# Fitting a helical minibinder to a phage tail assembly protein

A site built largely from loops and strands poses a mixed chemical problem. On this phage tail assembly protein from Cyanophyceae, leucine and phenylalanine side chains lie among charged residues and exposed backbone. A binder has to cover the greasy surface without leaving the polar groups beside it stripped of both water and partners.

Target sequence: MSEDFRSEFPFTLPRGLLDDQGQLHKKGMMRLATARDEMAVQNDSRVQENPAYGVLVMLARVITRLGTLAPLTPELLESLFTRDIGYLRELYNRLNQQGNAHIPAQCPYCSNQFAVELALSGES

Starting sequence of the 65-residue minibinder: SFENEVKKILNLYAFLKKYENLKNYTRREIEEAIEEGASEEEILEILEDFGEHLKRMIEEFRRSQ

Structure prediction before any mutation:
């Protein structure tokens, strides 16, 4: 009751990240991004070389838990399926840019592919 | 060499252990989905995801030989 506003949000990946020991990690937590996070991503040398890497750097900063995996690095997240990346990008956008767009939430299992297609067709 | 053949056998056992863990996870996920009233389509999606993980595991195993 006293904590109606959340700063961390649970999520479940559609496919999940399978680690080297064969454990599948699907459940995690994401916190809200800050201006410091945005500056850190922009200043990352890998992002300066390849701006597309920025999504992994940001996700590694704002995902505070993914199963029992530690540490959560951009390199670890390179192993995610594209469907999981698309899900996480949509979650990130919904949590951090609430005032811009009003897109109804869809089932993560059924709608992730549709959302990714709209983004690709709209801007790239 | 004999050392290379032993390594290949150990890699196979590691793969089988990884497969066993993935299979057990998928079984539990399906059982939980059924208990929660999941549709046939939702269950098939779980199996499809299992297949994609296995496919990637096989590709990685082939590269490690």
């Amino acid at each position: 009751m006293s904590e109606d506003f959340r700063s961390e949000f649970p999520f479940t990946l559609p496919r999940g990240l399978l680690d080297d020991q064969g454990q599948l990690h699907k459940k995690g937590m994401m916190r809200l991004a800050t201006a410091r996070d945005e500056m850190a991503v922009q200043n990352d040398s890998r992002v300066q070389e390849n701006p597309a890497y920025g999504v992994l750097v940001m996700l590694a900063r704002v995902i505070t838990r993914l199963g029992t995996l530690a540490p959560l690095t951009p390199e670890l997240l390179e192993s995610l399926f594209t469907r999981d990346i698309g899900y996480l990008r949509e979650l990130y956008n919904r949590l951090n840019q609430q005032g811009n767009a009003h897109i109804p939430a869809q089932c993560p299992y059924c709608s992730n592919q549709f959302a990714v297609e709209l983004a690709l067709s709209g801007e790239s | 060499s004999f050392e290379n053949e032993v390594k290949k056998i150990l890699n196979l056992y590691a793969f089988l252990k990884k497969y066993e863990n993935l299979k057990n996870y998928t079984r539990r996920e399906i059982e939980e989905a059924i208990e929660e009233g999941a549709s046939e389509e939702e269950i098939l999606e779980i199996l499809e995801d299992f297949g994609e993980h296995l496919k990637r595991m096989i590709e990685e195993f082939r590269r490690s030989q």

All structures and binding effects here were computed rather than measured, and may be mistaken. Each mutant was made from the best design so far, called the reference, and compared with it.

## 1. Asn21Thr and Asp49Glu

When Asn21Thr and Asp49Glu were made together, predicted binding fell sharply. On binder helix 1, Asn21 had hydrogen-bonded to the backbone of target Gln21 and rested against Gly22. On helix 2, Asp49 had formed salt bridges with target Arg15 and Arg83. The mutant could not be placed reliably, and neither the lost amide nor the longer acid could be blamed alone. The starting design remained the reference.

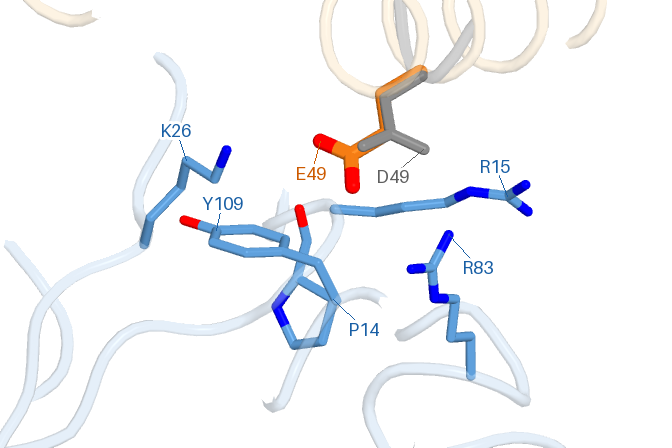
Asp49Glu overlaid on the earlier pose, with the old side chain gray, the new one orange, and target residues including Arg15 and Arg83 blue. These views use one predicted model apiece and draw its polar contacts as dashes; the description keeps to bonds found in a majority of the models.

## 2. Arg56Glu

The Arg56Glu mutant was expected to bind far less avidly than the reference. Arg56, on binder helix 2, had hydrogen-bonded to the backbone of target Ser79 and lain against Phe81. No dependable complex emerged, perhaps because glutamate is shorter, oppositely charged and unable to donate a hydrogen bond to a backbone carbonyl.

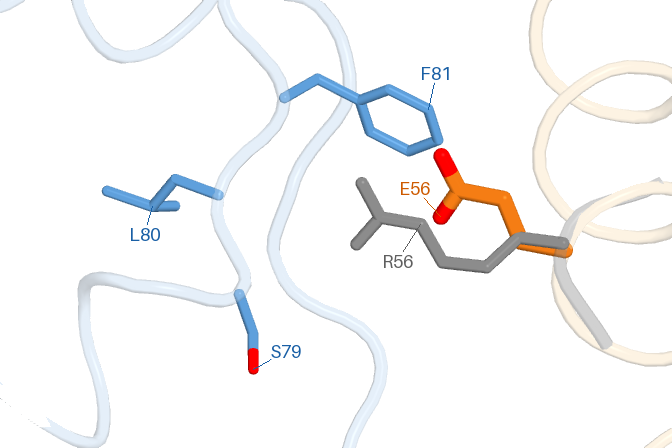
Arg56Glu overlaid on the earlier pose, beside target Ser79, Leu80 and Phe81.

## 3. Lys18Asn

The binder with Lys18Asn was a much weaker predicted hit than the reference. Lys18, on binder helix 1, had touched target Leu18 and Gly22, which suggested that its hydrocarbon stem was the useful part. Short, polar asparagine offers little such surface, although the mutant's own contacts remained uncertain.

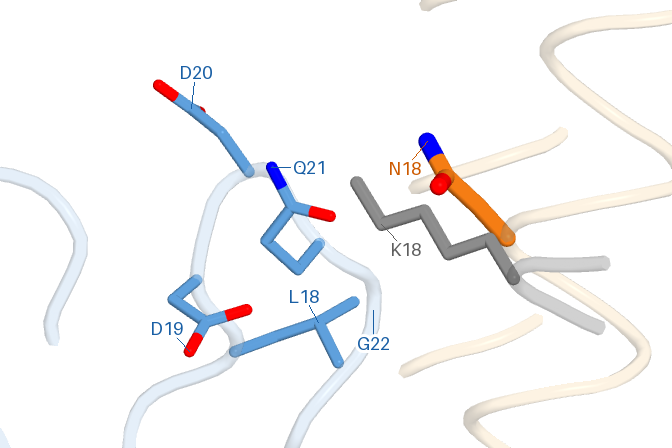
Lys18Asn beside the target stretch from Leu18 to Gly22.

## 4. Leu22Ile and His53Leu

With Leu22Ile and His53Leu, modelled affinity appeared lower than that of the reference. Binder Leu22, on helix 1, had met target Leu18. Binder His53, on helix 2, had nestled among target Arg15, Leu18, Leu24 and Phe81 while hydrogen-bonding to the Arg15 backbone. A leucine side chain cannot make that bond, but without a trustworthy structure or separate mutants, the altered branching at position 22 could also have been responsible.

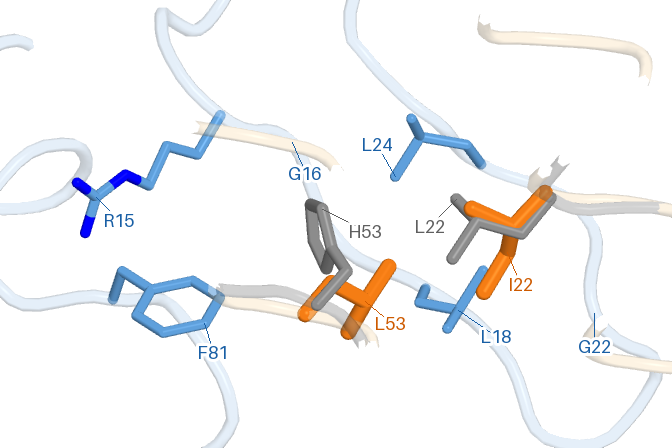
Leu22Ile and His53Leu overlaid on the earlier pose, near target Arg15, Leu18, Leu24 and Phe81.

## 5. Leu22Phe and Tyr25Val

When Leu22Phe and Tyr25Val were made in helix 1, predicted binding went up. Where the leucine had reached only target Leu18, phenylalanine also covered Gly22 and Leu24, and its backbone hydrogen-bonded to that of Gly22. At binder position 25, valine traded tyrosine's contacts with target Leu24 and Lys26 for contact with Gln23. Binder His53 also gained a hydrogen bond to the backbone of target Gly16.

The smaller residue at 25 may have made room for the ring at 22, but their contributions were not separated. Both were carried forward in the new reference.

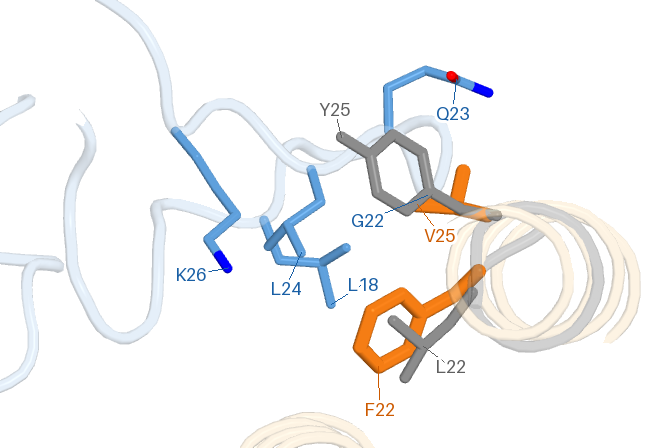
Leu22Phe and Tyr25Val with target Leu18, Gly22, Gln23, Leu24 and Lys26.

## 6. Phe22Lys

The Phe22Lys mutant was predicted to bind much less avidly than the reference. The binder's ring had covered target Leu18, Gly22 and Leu24, and with lysine no convincing bound arrangement was found. Burying a charge against leucines would probably cost water interactions that the target could not repay.

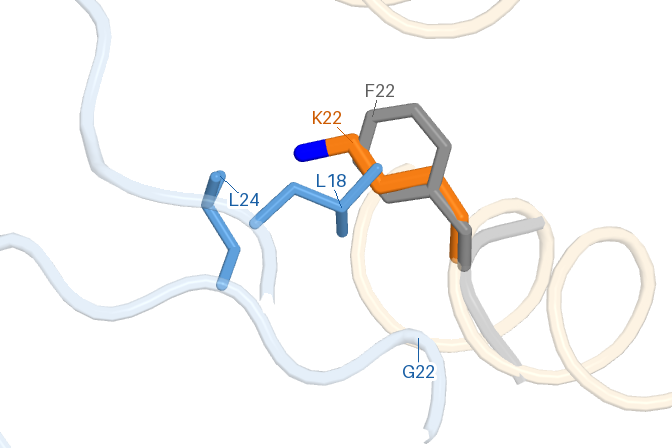
Phe22Lys overlaid on the earlier pose, facing target Leu18, Gly22 and Leu24.

## 7. Phe22Asn and Val25Asn

The binder with Phe22Asn and Val25Asn was computed to be a far weaker hit than the reference. Asn22 kept the contact with target Leu18 and the backbone bond to Gly22, but no longer lay against Gly22 or Leu24. Binder Asn25 formed hydrogen bonds with target Gln23 and the Gly22 backbone. These apparently failed to make up for the lost nonpolar packing, plausibly because surface hydrogen bonds merely replace ones made to water.

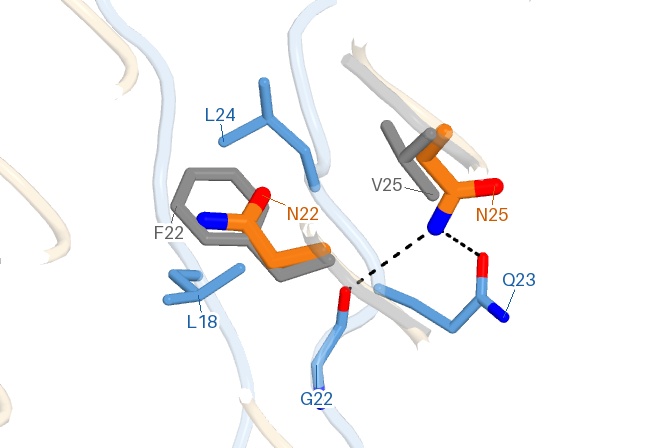
Phe22Asn and Val25Asn with target Leu18, Gly22, Gln23 and Leu24.

## 8. Arg28Lys and Arg56Tyr

The predicted affinity of the variant carrying Arg28Lys and Arg56Tyr was far below that of the reference. Arg28, on binder helix 1, had only grazed target Gln23, and lysine made no lasting contact. Binder Tyr56 merely brushed target Ser79, losing arginine's backbone bond and its contact with Phe81. Binder Val25 also left target Gln23. The losses at position 56 seemed the likelier cause, though the pairing left this open.

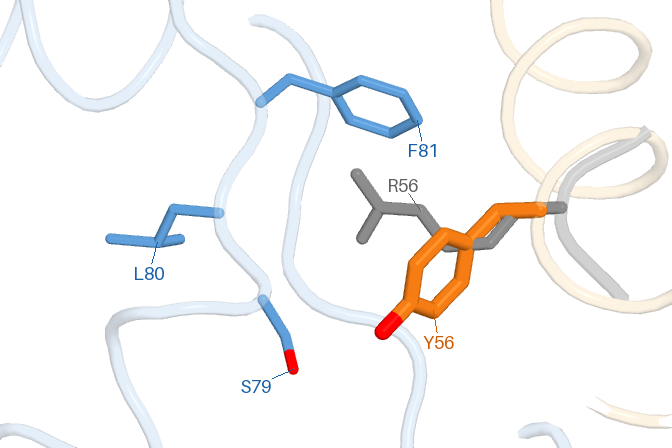
Arg56Tyr with target Ser79, Leu80 and Phe81.

## 9. His53Gln

Making His53Gln sent predicted binding steeply down. In the reference, this histidine hydrogen-bonded to the backbones of target Arg15 and Gly16 while fitting against Leu18, Leu24 and Phe81. Glutamine can mimic some of histidine's hydrogen bonding, yet the mutant had no reliable placement, suggesting that the flat, rigid ring mattered too.

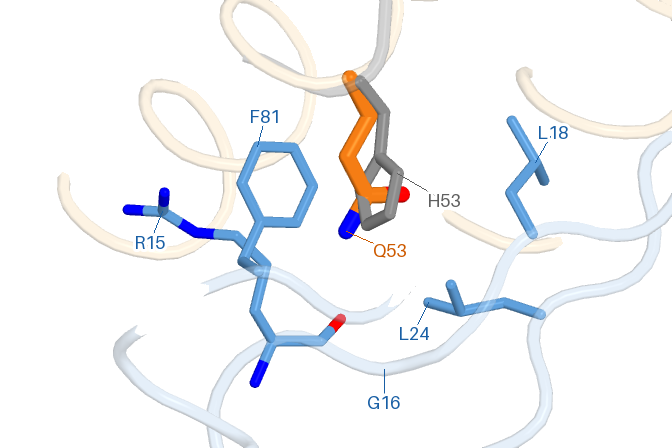
His53Gln overlaid on the earlier pose, among target Arg15, Gly16, Leu18, Leu24 and Phe81.

## 10. Phe22Leu and His53Phe

The mutant with Phe22Leu and His53Phe was expected to bind far less tightly than the reference. Its position on the target was unresolved. Leucine at binder position 22 had earlier covered less of the target's leucine patch, and phenylalanine at 53 lacked the ring nitrogens needed to bond to the backbone of target Arg15 and Gly16. Either change could have contributed.

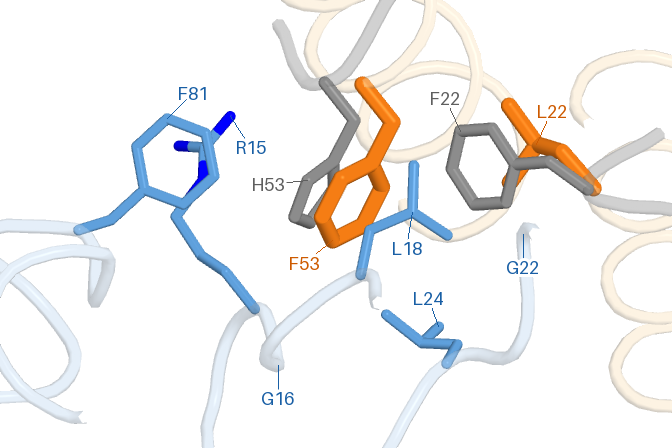
Phe22Leu and His53Phe with target Arg15, Gly16, Leu18, Gly22, Leu24 and Phe81.

## 11. Val25Leu

With Val25Leu, the binder was a weaker predicted hit than the reference. Leucine kept valine's contact with target Gln23 and also reached Leu24, but binder Phe22 lost its backbone hydrogen bond to target Gly22. The extra bulk may have nudged helix 1 out of its seat, so that touching more of the target gave a poorer fit.

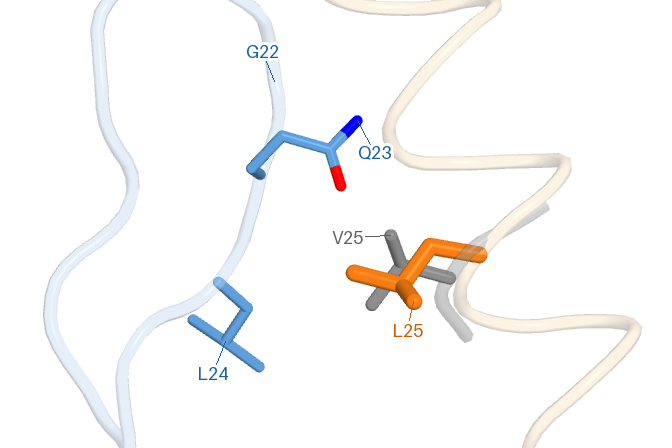
Val25Leu beside target Gly22, Gln23 and Leu24.

## 12. Lys18Thr and Asp49Trp

Computed affinity with Lys18Thr and Asp49Trp appeared much lower than that of the reference. Binder Lys18 had been lying against target Leu18 and Asp20, while binder Asp49 paired with target Arg15 and Arg83. Threonine may have been too short, or tryptophan too bulky beside the arginines. No credible complex was available to distinguish these explanations.

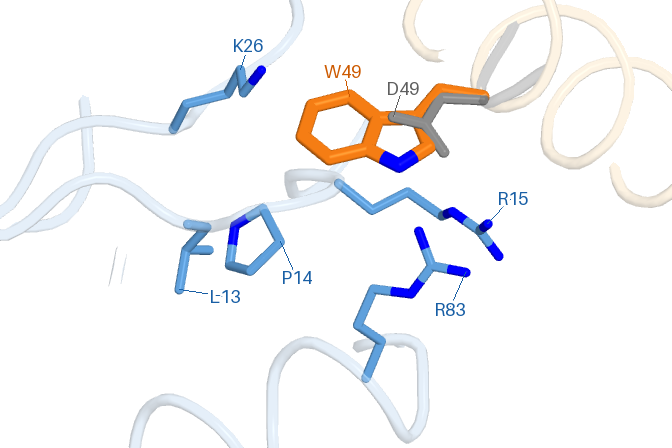
Asp49Trp overlaid on the earlier pose, near target Pro14, Arg15, Lys26 and Arg83.

## 13. Arg56Glu

When Arg56Glu was made in the binder carrying Phe22 and Val25, predicted binding dropped sharply. Glutamate still touched target Phe81, but the hydrogen bond to the Ser79 backbone was gone. Together with mutant 2, this suggested that arginine's positively charged, hydrogen-donating tip supplied something that packing alone could not.

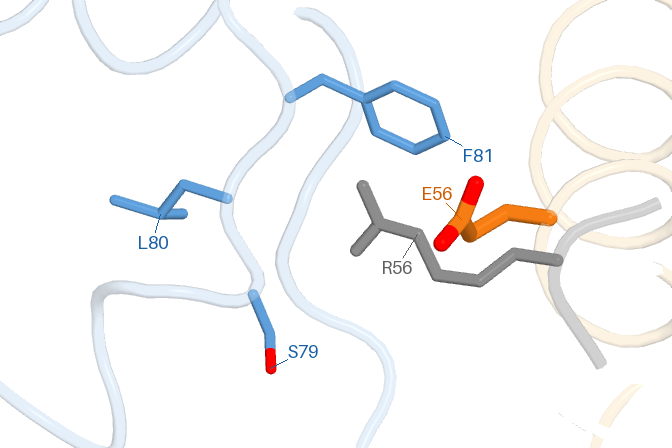
Arg56Glu with target Ser79, Leu80 and Phe81.

## 14. Asp49Thr

The Asp49Thr mutant was predicted to bind more avidly than the reference. Threonine gave up the salt bridges to target Arg15 and Arg83, but stayed against Arg15 and hydrogen-bonded to it. Meanwhile binder Glu45, a turn away on helix 2, gained a salt bridge to that same arginine. A small neutral residue may have freed Arg15 to pair more favorably nearby, which is why a substitution should be read together with its neighbors. This mutant became the reference.

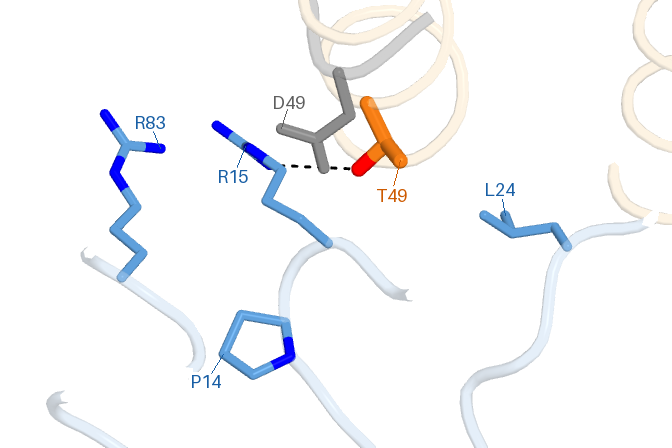
Asp49Thr with target Pro14, Arg15, Leu24 and Arg83.

## 15. Phe22Asp

The binder with Phe22Asp was modelled as a far weaker hit than the reference. In that reference, Phe22 no longer showed its backbone hydrogen bond but still covered target Leu18, Gly22 and Leu24. Aspartate, like lysine before it, yielded no well-defined complex, so this nonpolar patch seemed to reject charge of either sign.

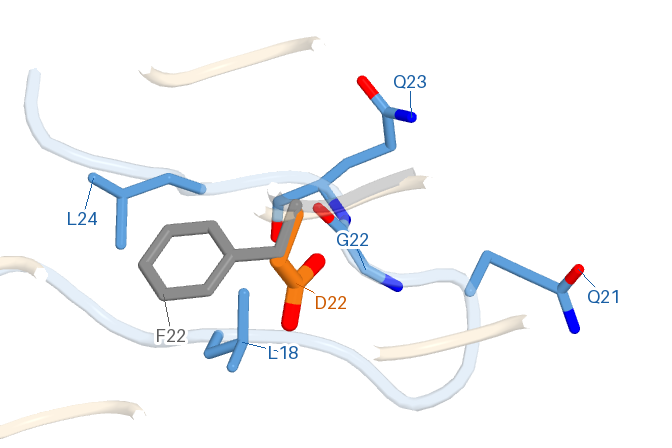
Phe22Asp overlaid on the earlier pose, facing target Leu18, Gly22 and Leu24.

## 16. Glu29Gln

The Glu29Gln variant's predicted affinity was far lower than that of the reference. Glu29, on binder helix 1, had formed a salt bridge with target Lys26. The mutant sat differently on the target, with Gln29 hydrogen-bonding to the backbone of target Arg15 and touching Phe81. Since glutamine keeps roughly the shape of glutamate, the charge had probably helped to orient the binder.

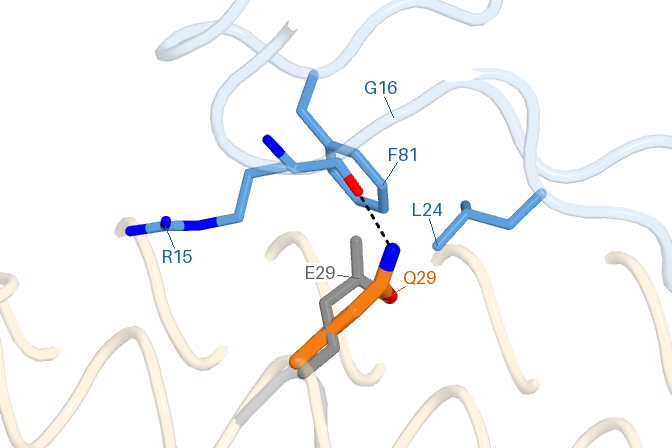
Glu29Gln with the old binder overlaid on the new pose, near target Arg15, Gly16, Leu24 and Phe81.

## What this target wants from a binder

The best design was mutant 14, which carried Leu22Phe, Tyr25Val and Asp49Thr and was predicted to bind far better than the starting design.

Final sequence: SFENEVKKILNLYAFLKKYENFKNVTRREIEEAIEEGASEEEILEILETFGEHLKRMIEEFRRSQ

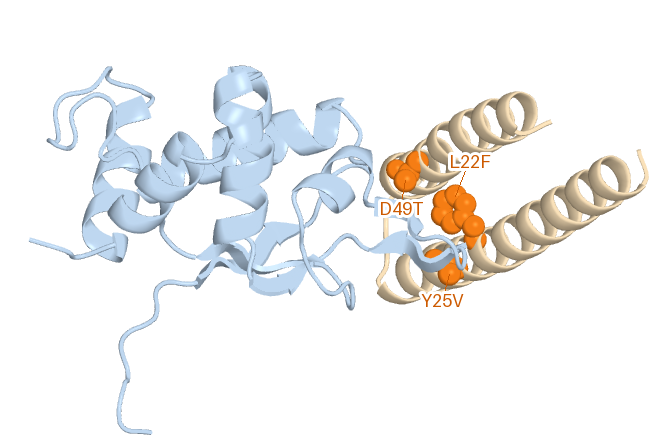
The whole final complex, with the target pale blue, the binder pale orange and the side chains that differ from the start as orange spheres.

The predictions favored a core of rings over target Leu18 and Leu24: phenylalanine at binder position 22, and histidine at 53, which also reached target Phe81 and bonded to the backbone of Arg15 and Gly16. Beside the phenylalanine, compact valine suited position 25 better than leucine did.

Around that core, they favored lysine's long stem at binder position 18, arginine at 56 for the backbone of target Ser79, and glutamate at 29 opposite target Lys26. Target Arg15 was best served by small, polar threonine at 49, with binder Glu45 and Glu48 supplying the salt bridges. Binder Asn21, Glu52 and Met57 also lined the interface, but none was varied alone.

The predictions argued against charge at position 22, replacing the histidine at 53, shortening the side chain at 18, reversing the charge at 56 and neutralizing it at 29. They also disfavored trading the nonpolar pair at 22 and 25 for polar residues, even when new hydrogen bonds formed.